# Reading a nanobody's interface with Gar1

The surface this nanobody covers has two neighbouring parts: an exposed, arginine-bearing strand at the target's N-terminus, with the sheet beside it, and a short polar loop. The target is Gar1, an H/ACA RNA-protein complex protein from Sulfolobaceae.

Target sequence: MTRSRLIELGTYEKKTLKNKYLIKANKNDYVHLNPIGKIIIDEQGKRVAKVIDVIGNINEPYILAYPLTEDEPKTKLYLEITNRESKKRRNRR

Starting nanobody: QVQLQESGGGLVQAGGSLRLSCAASGRLDSNPPVGWFRQAPGTEREFVAAIYASDGSTYYADSVKGRFTISIDKAKNTVYLQMNSLKPEDTAVYYCAAIQRVTDSELDRYWGQGTQVTVSS

Backbone model:
């Protein structure tokens, strides 16, 4: 049985001049999640983007991401954290 | 925690039909959708279809739109994927997935074991 953890990020805001997605993120400490390179999914579970960077200030964070879709995301977006070995402990025990 | 069991896969000729079932052994949350995904060898798992149990809204990948239909029988706690006009490109292991809310900002997504669909020319 395989499971993955999804952390709410926020919503799509706009496409940048270099054709990247800019996502307005909820106020949260994303640095502890090692977000760069991780996949962003929509509410249907579809892969829509890949994190490039976390930018802005701690009170108004944004996620810069590579598009994986042709159409802009329409739903709340989530950071997917996959356990490569689903039977490993998730805490530090 | 939800346990999911897919069934209904098999070998079918191109142009044929199959219906997949995903039986859940726990309450399906009505807000996050229940969905079908598929994975062919050497590829990443891709989205196929999703349904929201709350209002029956459905969503499909472009590659299956018009050919596949997702539905739910809430009384049986079972999600179905009707697959028509099957093509060899539809060959894959099909997985169902369900989402449970853990906290206000955290969800877990659970997968079944998968069922093989093979479409021959």
């Amino acid at each position: 049985m395989t499971r993955s953890r999804l952390i709410e990020l926020g919503t799509y805001e706009k496409k940048t001049l270099k054709n990247k997605y800019l996502i307005k993120a909820n106020k949260n400490d994303y640095v502890h999640l090692n977000p760069i390179g991780k996949i962003i999914i929509d509410e249907q579970g579809k892969r829509v983007a890949k994190v490039i960077d976390v930018i802005g200030n701690i009170n108004e964070p944004y996620i810069l991401a590579y598009p994986l879709t042709e159409d802009e995301p329409k739903t709340k977006l989530y950071l997917e954290i996959t356990n490569r070995e689903s039977k490993k402990r998730r805490n530090r025990r | 925690q939800v346990q999911l069991q897919e069934s209904g896969g098999g070998l079918v000729q191109a142009g044929g039909s199959l219906r997949l079932s995903c039986a859940a052994s726990g309450r399906l949350d009505s807000n996050p959708p229940v969905g079908w995904f598929r994975q062919a060898p050497g590829t990443e798992r891709e989205f196929v279809a999703a349904i929201y149990a709350s209002d029956g809204s459905t969503y499909y990948a472009d590659s299956v739109k018009g050919r596949f239909t997702i539905s739910i029988d809430k009384a049986k706690n079972t999600v179905y994927l009707q697959m028509n006009s099957l093509k060899p490109e539809d060959t894959a292991v099909y997985y169902c997935a369900a989402i449970q809310r853990v906290t206000d900002s955290e969800l877990d997504r659970y997968w079944g074991q998968g069922t093989q669909v093979t479409v021959s020319s």

Every structure and binding outcome here comes from computational prediction, not measurement. Numbering runs sequentially along each chain, without an antibody scheme. Target residues are labelled Gar1, and all others are the nanobody's.

At the start, CDR3 and the framework after it run along the strand: Ser105, Leu107, Arg109 and Trp111 make backbone hydrogen bonds to Gar1 Glu8, Leu6, Ser4 and Thr2, respectively. Pro33, Phe37, Phe47, Ala50, Tyr52 and Tyr59 meet the loop, Gar1 Glu43 to Lys46. Each mutant is made from, and compared with, the working design, meaning the best one so far.

## Pro33→Gly and Leu107→Val

Q: A colleague expects Pro33→Gly with Leu107→Val to weaken binding. Does the prediction agree?

A: Yes, predicted binding is far worse. Pro33 in CDR1 rests on Gar1 Glu43, and Leu107 in CDR3 on Gar1 Leu6 and Tyr78, but the mutant cannot be placed reliably. Glycine may loosen CDR1, or valine may fit the hydrophobic patch poorly. The starting design stays.

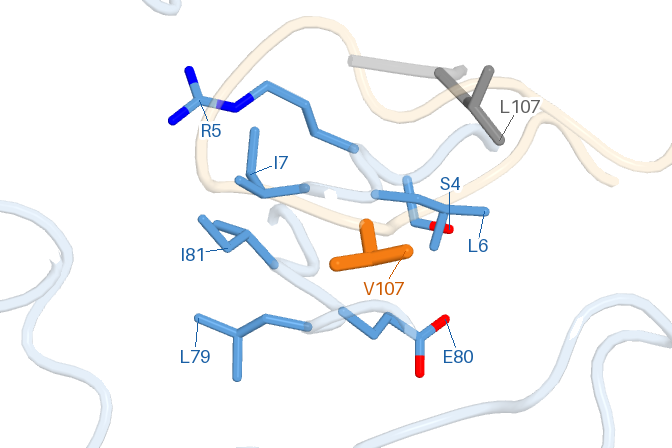
Leu107→Val is laid onto the earlier pose, with the old side chain gray, the new one orange, and Gar1 residues including Arg5, Leu6 and Ile7 blue. Dashes in these pictures mark polar contacts in a single prediction; only those that persist from model to model count as bonds in the text.

## Arg109→Thr

Q: Does Arg109→Thr improve the modelled fit at the interface?

A: No, predicted binding worsens, and the change is dropped. Besides its backbone pairing, Arg109 in CDR3 hydrogen-bonds to the backbone of Gar1 Gly45 and forms a salt bridge with Gar1 Glu80. The mutant has no dependable structure, but short, branched threonine probably cannot reach from strand to loop.

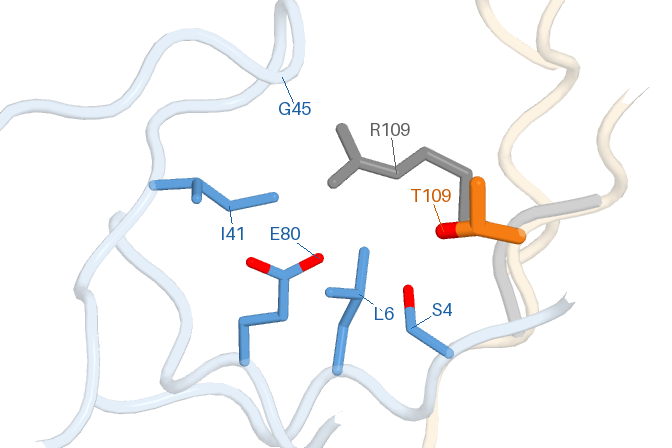
Arg109→Thr is overlaid on the earlier pose near Gar1 Ser4, Gly45 and Glu80.

## Glu106→Lys and Tyr110→Trp

Q: Does the mutant with Glu106→Lys and Tyr110→Trp lose predicted affinity?

A: Yes, the predicted loss is large, and neither change is kept. In CDR3, Glu106 lies against Gar1 Arg5 and Ile7, pairing with the arginine's charge, while Tyr110 leans on Gar1 Arg3. The new contacts are uncertain. Lysine could be repelled, and tryptophan could be too bulky.

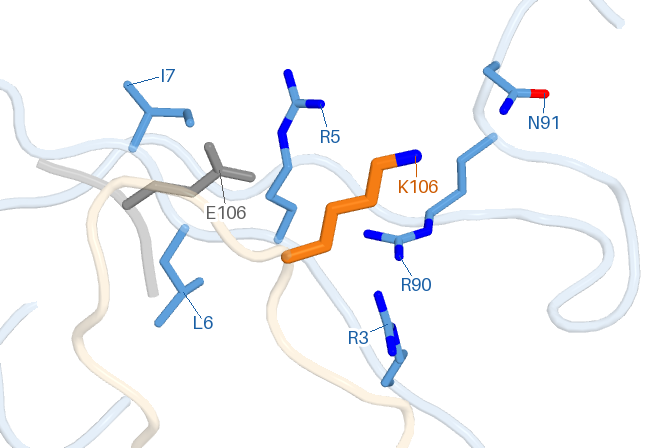
Glu106→Lys is overlaid on the earlier pose near Gar1 Arg3, Arg5 and Ile7.

## Glu106→Arg

Q: How does Glu106→Arg alone compare: better, worse or equivalent?

A: It is a far worse binder in the prediction and is discarded. No trustworthy complex emerges, but a positive charge again replaces the acidic partner of Gar1 Arg5. With no second change involved, repulsion becomes a more persuasive explanation.

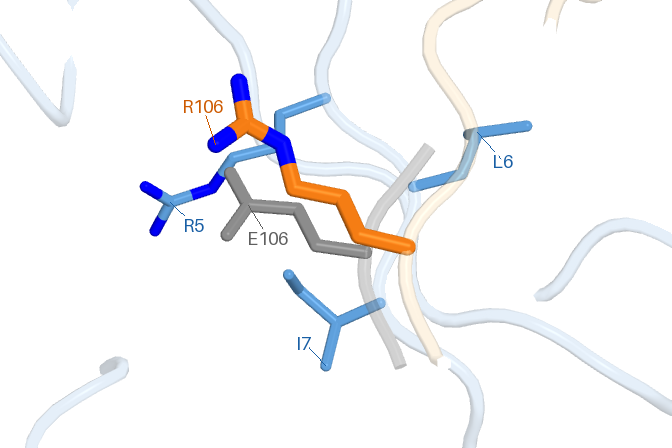
Glu106→Arg appears with Gar1 Arg5, Leu6 and Ile7.

## Ser105→Asp and Asp108→Asn

Q: Quickly, do Ser105→Asp and Asp108→Asn raise predicted binding?

A: No, predicted binding falls, so the starting design remains. Ser105 pairs with the backbone of Gar1 Glu8, and Asp108 forms a salt bridge with Gar1 Arg3. The mutant's placement is unclear. Adding an acid beside a glutamate might hurt, as might neutralizing one beside an arginine.

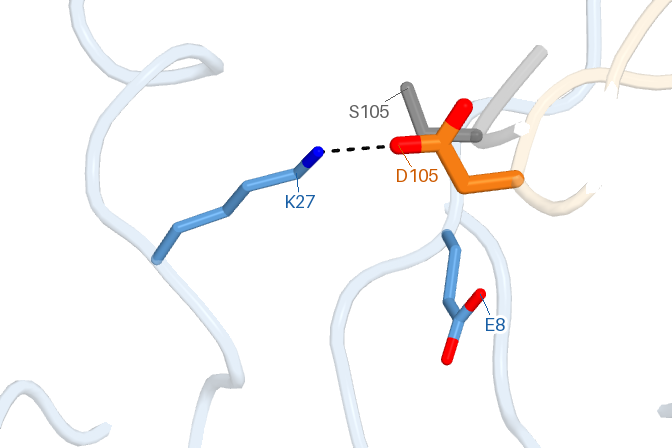
Ser105→Asp appears with Gar1 Glu8 and Lys27.

## Ser105→Leu and Leu107→Glu

Q: Do Ser105→Leu and Leu107→Glu help or hurt?

A: They hurt predicted binding badly and are dropped. Both original residues pair with the strand, whereas the mutant finds no convincing position. Burying a charge against Gar1 Leu6 and Tyr78 is a plausible cost, although Leu105 may contribute.

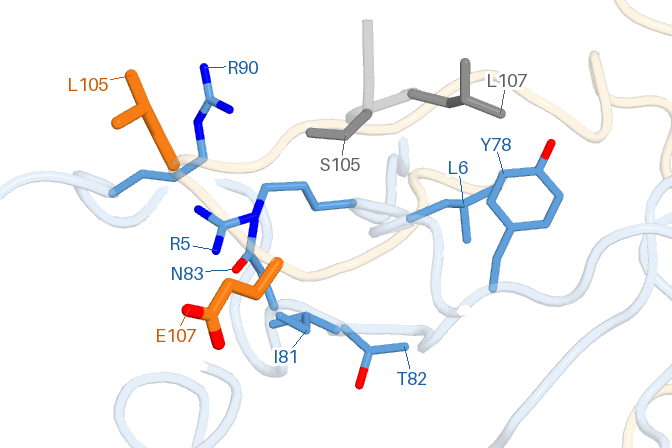
Leu107→Glu and Ser105→Leu are overlaid on the earlier pose near Gar1 Arg5, Leu6 and Tyr78.

## Arg101→Phe

Q: Suppose a colleague thinks Arg101→Phe weakens predicted binding. Is that so?

A: Yes, predicted binding is weaker, so arginine stays. Arg101 in CDR3 only grazes Gar1 Tyr78, and the mutant's arrangement is unresolved. So faint a contact does not explain the loss.

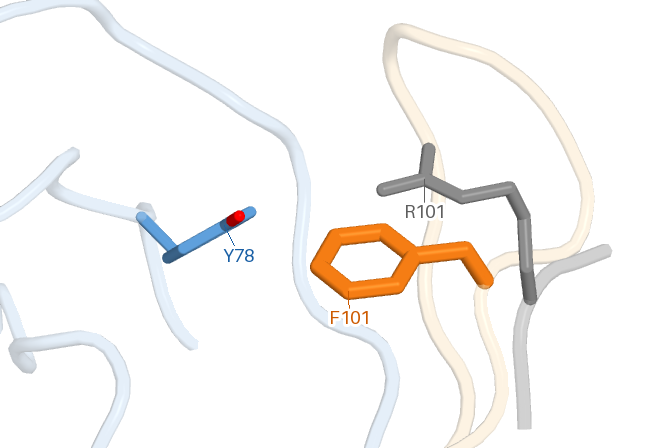
Arg101→Phe is overlaid on the earlier pose beside Gar1 Tyr78.

## Pro32→Ala

Q: Does Pro32→Ala make the modelled partners more complementary?

A: Predicted binding improves, and this becomes the working design. Yet neither residue at this CDR1 position keeps contact with Gar1. Elsewhere, Asp108 settles against Gar1 Arg3, while Tyr52 loses its hydrogen bond to Gar1 Glu43 and Glu106 its salt bridge to Gar1 Arg5. These shifts hardly explain the gain; perhaps removing proline lets CDR1 relax.

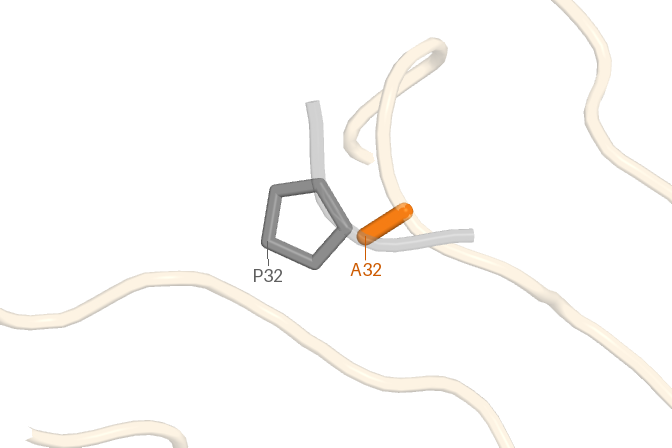
Pro32→Ala appears with no Gar1 residue close enough to draw.

## Asp108→Ala

Q: Does Asp108→Ala cost predicted affinity?

A: Yes, predicted affinity drops sharply, and the change is rejected. Asp108 lies against Gar1 Arg3 in the working design, while the mutant gives no reliable complex. A lone methyl group probably offers that arginine too little, having neither charge nor much surface.

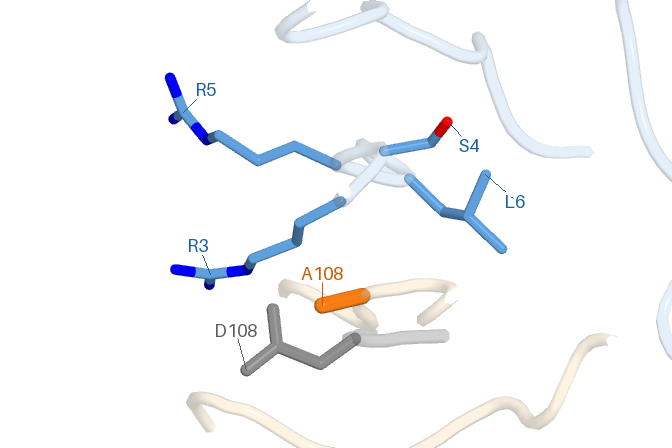
Asp108→Ala appears with Gar1 Arg3, Ser4 and Arg5.

## Pro33→Val and Asp104→Pro

Q: Weigh Pro33→Val with Asp104→Pro: better, worse or equivalent?

A: The mutant is a better predicted binder, and both changes join the working design. Pro33, by now resting on Gar1 Gln44, gives way to a valine that only brushes Gar1 Glu43 and Gln44. Position 104 in CDR3 skims Gar1 Glu8 before and after, and Tyr52 regains its hydrogen bond to Gar1 Glu43. Altered loop shape may be responsible, but neither change can claim the credit alone.

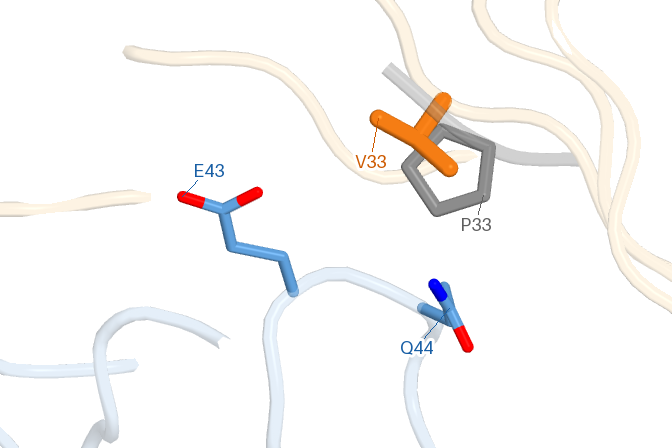
Pro33→Val appears with Gar1 Glu43 and Gln44.

## Ser105→Gly

Q: Briefly, does Ser105→Gly strengthen predicted binding?

A: No, predicted binding stays about the same, and serine remains. Glycine keeps the backbone hydrogen bond to Gar1 Glu8, which suggests that serine's hydroxyl adds little.

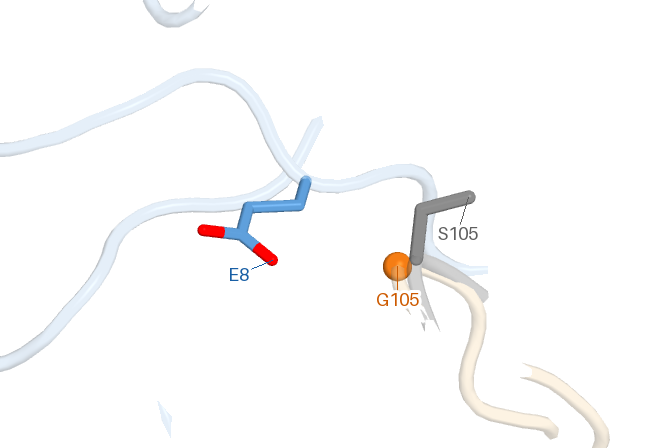
Ser105→Gly appears beside Gar1 Glu8.

## Tyr59→Phe and Arg101→Lys

Q: Does pairing Tyr59→Phe with Arg101→Lys help or hurt?

A: Neither: predicted binding is similar, and the working design stands. In CDR2, phenylalanine rests on Gar1 Gln44 as tyrosine does, so the hydroxyl seems dispensable. Lys101 gives up only arginine's glancing contacts with Gar1 Glu8 and Tyr78.

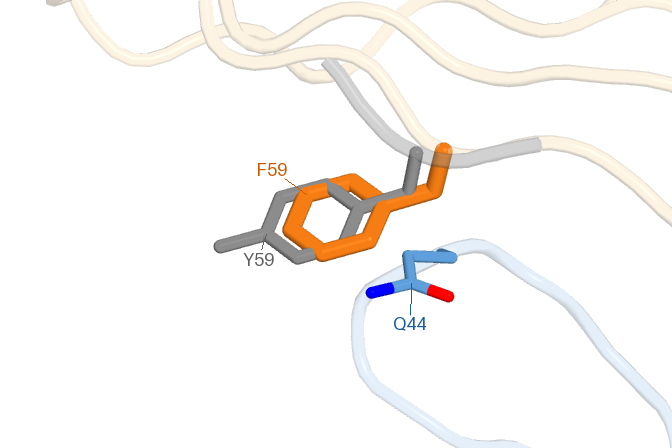
Tyr59→Phe appears beside Gar1 Gln44.

## Ala50→Leu and Leu107→Met

Q: A colleague suspects that Ala50→Leu with Leu107→Met lowers predicted affinity. Would you agree?

A: The prediction does, by a wide margin, and both are dropped. Ala50 in CDR2 sits against Gar1 Gln44, and Leu107 against Gar1 Leu6 and Tyr78. The mutant's contacts cannot be trusted. Leu50 may crowd the loop, or flexible Met107 may fit the patch less snugly.

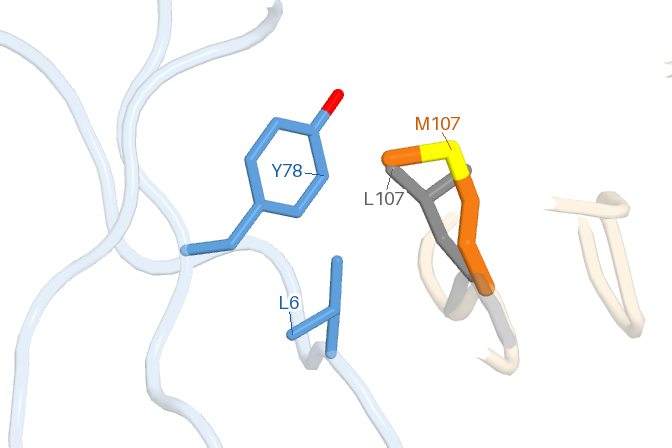
Leu107→Met appears with Gar1 Leu6 and Tyr78.

## Ile99→Val

Q: Does Ile99→Val give a better modelled fit to Gar1?

A: No, predicted binding worsens, so isoleucine stays. Ile99 in CDR3 presses on Gar1 Leu6, whereas valine scarcely reaches Gar1 Leu6, Glu43 and Gly45. Phe47 also loses its contact with Gar1 Gln44. Removing one carbon probably loosens the hydrophobic packing.

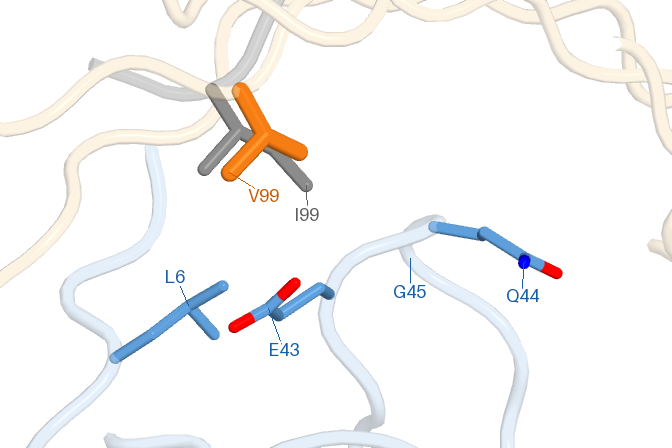
Ile99→Val appears with Gar1 Leu6, Glu43, Gln44 and Gly45.

## Val33→Pro and Arg109→Met

Q: Is predicted affinity lost with Val33→Pro and Arg109→Met?

A: No, predicted affinity is about level, and the working design is unchanged. Position 33 brushes Gar1 Glu43 and Gln44 either way. Met109 keeps the backbone bond to Gar1 Ser4 and trades arginine's polar links for packing against Gar1 Leu6 and Gly45. Asp108 gains a salt bridge to Gar1 Arg5, while Tyr52 loses its bond to Gar1 Glu43 and Ile99 its hold on Gar1 Leu6. Set beside threonine, methionine suggests that reach matters more than charge at 109, though the second change clouds the comparison.

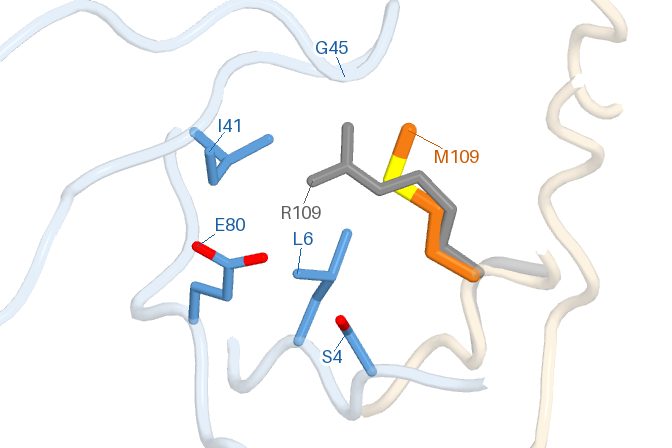
Arg109→Met appears with Gar1 Ser4, Leu6, Gly45 and Glu80.

## Tyr59→Val

Q: Judge Tyr59→Val: better, worse or equivalent?

A: Predicted binding is equivalent, and tyrosine stays. Valine still lies against Gar1 Gln44, so this contact apparently needs no aromatic ring.

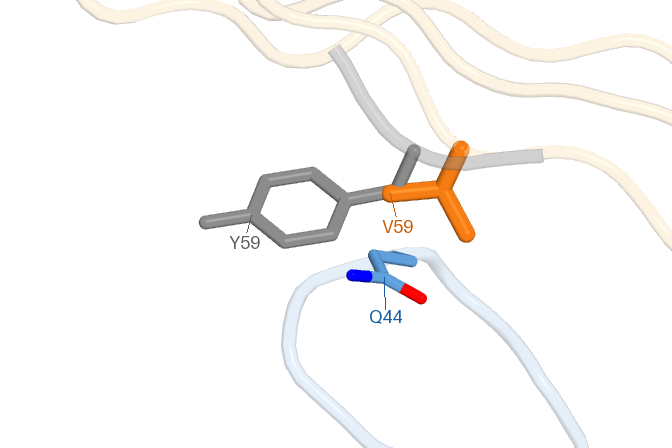
Tyr59→Val appears beside Gar1 Gln44.

## Tyr52→Ile and Glu106→Gly

Q: In short, do Tyr52→Ile and Glu106→Gly improve predicted binding?

A: No, predicted binding weakens, and neither is kept. In CDR2, Ile52 loses tyrosine's hydrogen bond to Gar1 Glu43 and its packing against Gar1 Gln44. Gly106 merely grazes Gar1 Leu6, giving up glutamate's contacts with Gar1 Arg5 and Ile7, including a salt bridge that the working design has recovered. Ser105 also loses its bond to Gar1 Glu8. Val33 now meets Gar1 Gln44, and Asp108 packs and pairs charges with Gar1 Arg5, apparently without making up the difference. Either change could be responsible.

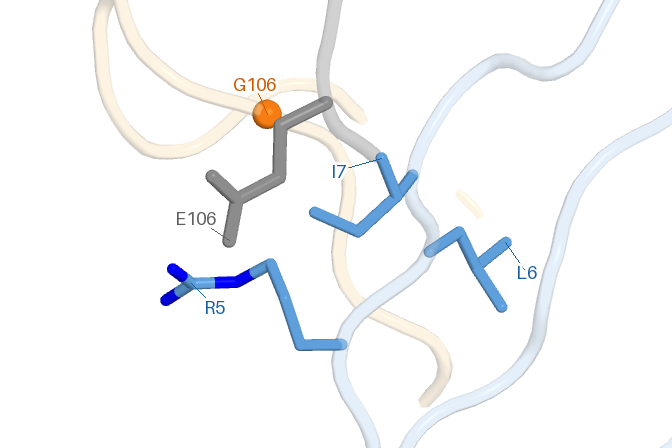
Glu106→Gly appears with Gar1 Arg5, Leu6 and Ile7.

## Asp108→Tyr

Q: Does Asp108→Tyr help or hurt?

A: It helps predicted binding and enters the working design. Aspartate's salt bridge to Gar1 Arg3 gives way to a tyrosine lying across Gar1 Arg3, Ser4 and Arg5, and Arg109 gains packing against Gar1 Gly45. Meanwhile, Ser105 loses its backbone bond to Gar1 Glu8, and Glu106 leaves Gar1 Ile7. Aromatic rings sit well against arginine's flat head and long stem, so broad contact plausibly outweighs the lost charge. Alanine supplies neither, which fits its poor showing.

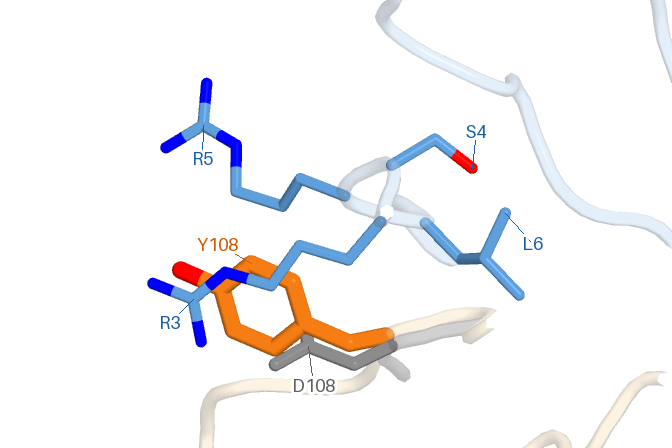
Asp108→Tyr appears with Gar1 Arg3, Ser4 and Arg5.

## Tyr59→Asp

Q: A colleague believes Tyr59→Asp weakens predicted binding. Is that true?

A: No, predicted binding is comparable, and the working design stands. Aspartate keeps the contact with Gar1 Gln44 and adds a hydrogen bond to it. Tyr52 gains packing against Gar1 Glu43, and Arg109 against Gar1 Leu6. The new bond may simply repay the cost of stripping water from its partners.

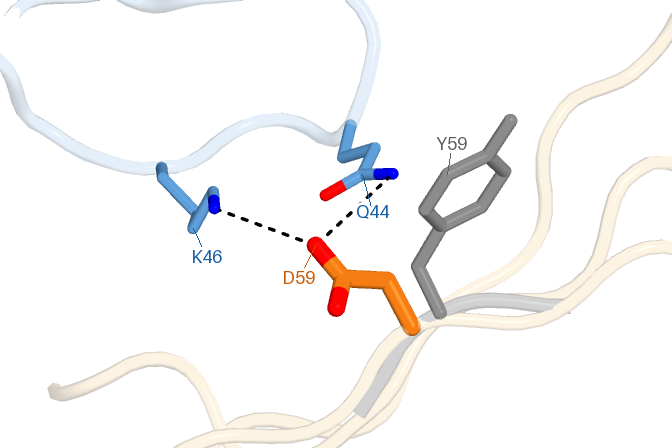
Tyr59→Asp appears with Gar1 Gln44 and Lys46.

## Pro32→Ala, Pro33→Val, Asp104→Pro and Asp108→Tyr together

The best design overall carries these four changes. It is predicted to bind far better than the start, with a confidently modelled interface.

Final nanobody: QVQLQESGGGLVQAGGSLRLSCAASGRLDSNAVVGWFRQAPGTEREFVAAIYASDGSTYYADSVKGRFTISIDKAKNTVYLQMNSLKPEDTAVYYCAAIQRVTPSELYRYWGQGTQVTVSS

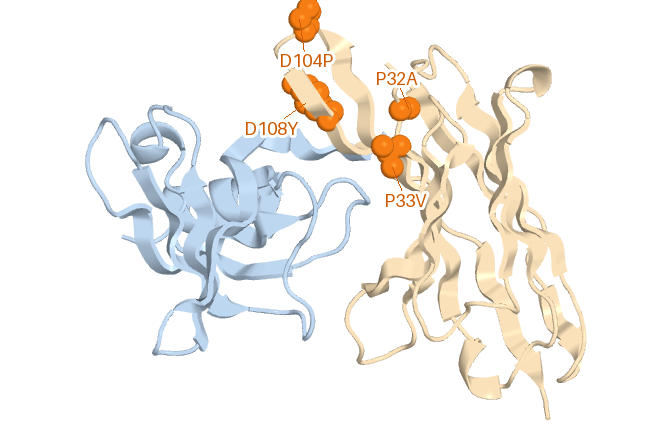
The whole final complex shows Gar1 in pale blue and the nanobody in pale orange, with side chains that differ from the start as orange spheres.

## What Gar1 asks of a binder

The predictions favor an extended segment paired with Gar1's exposed strand, with the backbones of Leu107, Arg109 and Trp111 bonded to Gar1 Leu6, Ser4 and Thr2. They favor leucine at 107 and isoleucine at 99 around Gar1 Leu6, and tyrosines at 108 and 110 against the strand's arginines. Position 109 appears to need a long side chain reaching Gar1 Gly45, either arginine or possibly methionine.

At Gar1's loop, the favored design offers Phe37, Phe47, a small Ala50, and Tyr52 to hydrogen-bond with Gar1 Glu43. Position 59 accepts aromatic, aliphatic or acidic side chains. Loop residues with little target contact also deserve attention, since changes involving prolines there improve predicted binding.

The predictions argue against a positive charge at 106, phenylalanine at 101, and trimming to valine at 99, alanine at 108 or threonine at 109. Every mutant that replaces Leu107 also fares far worse, although each carries a second change.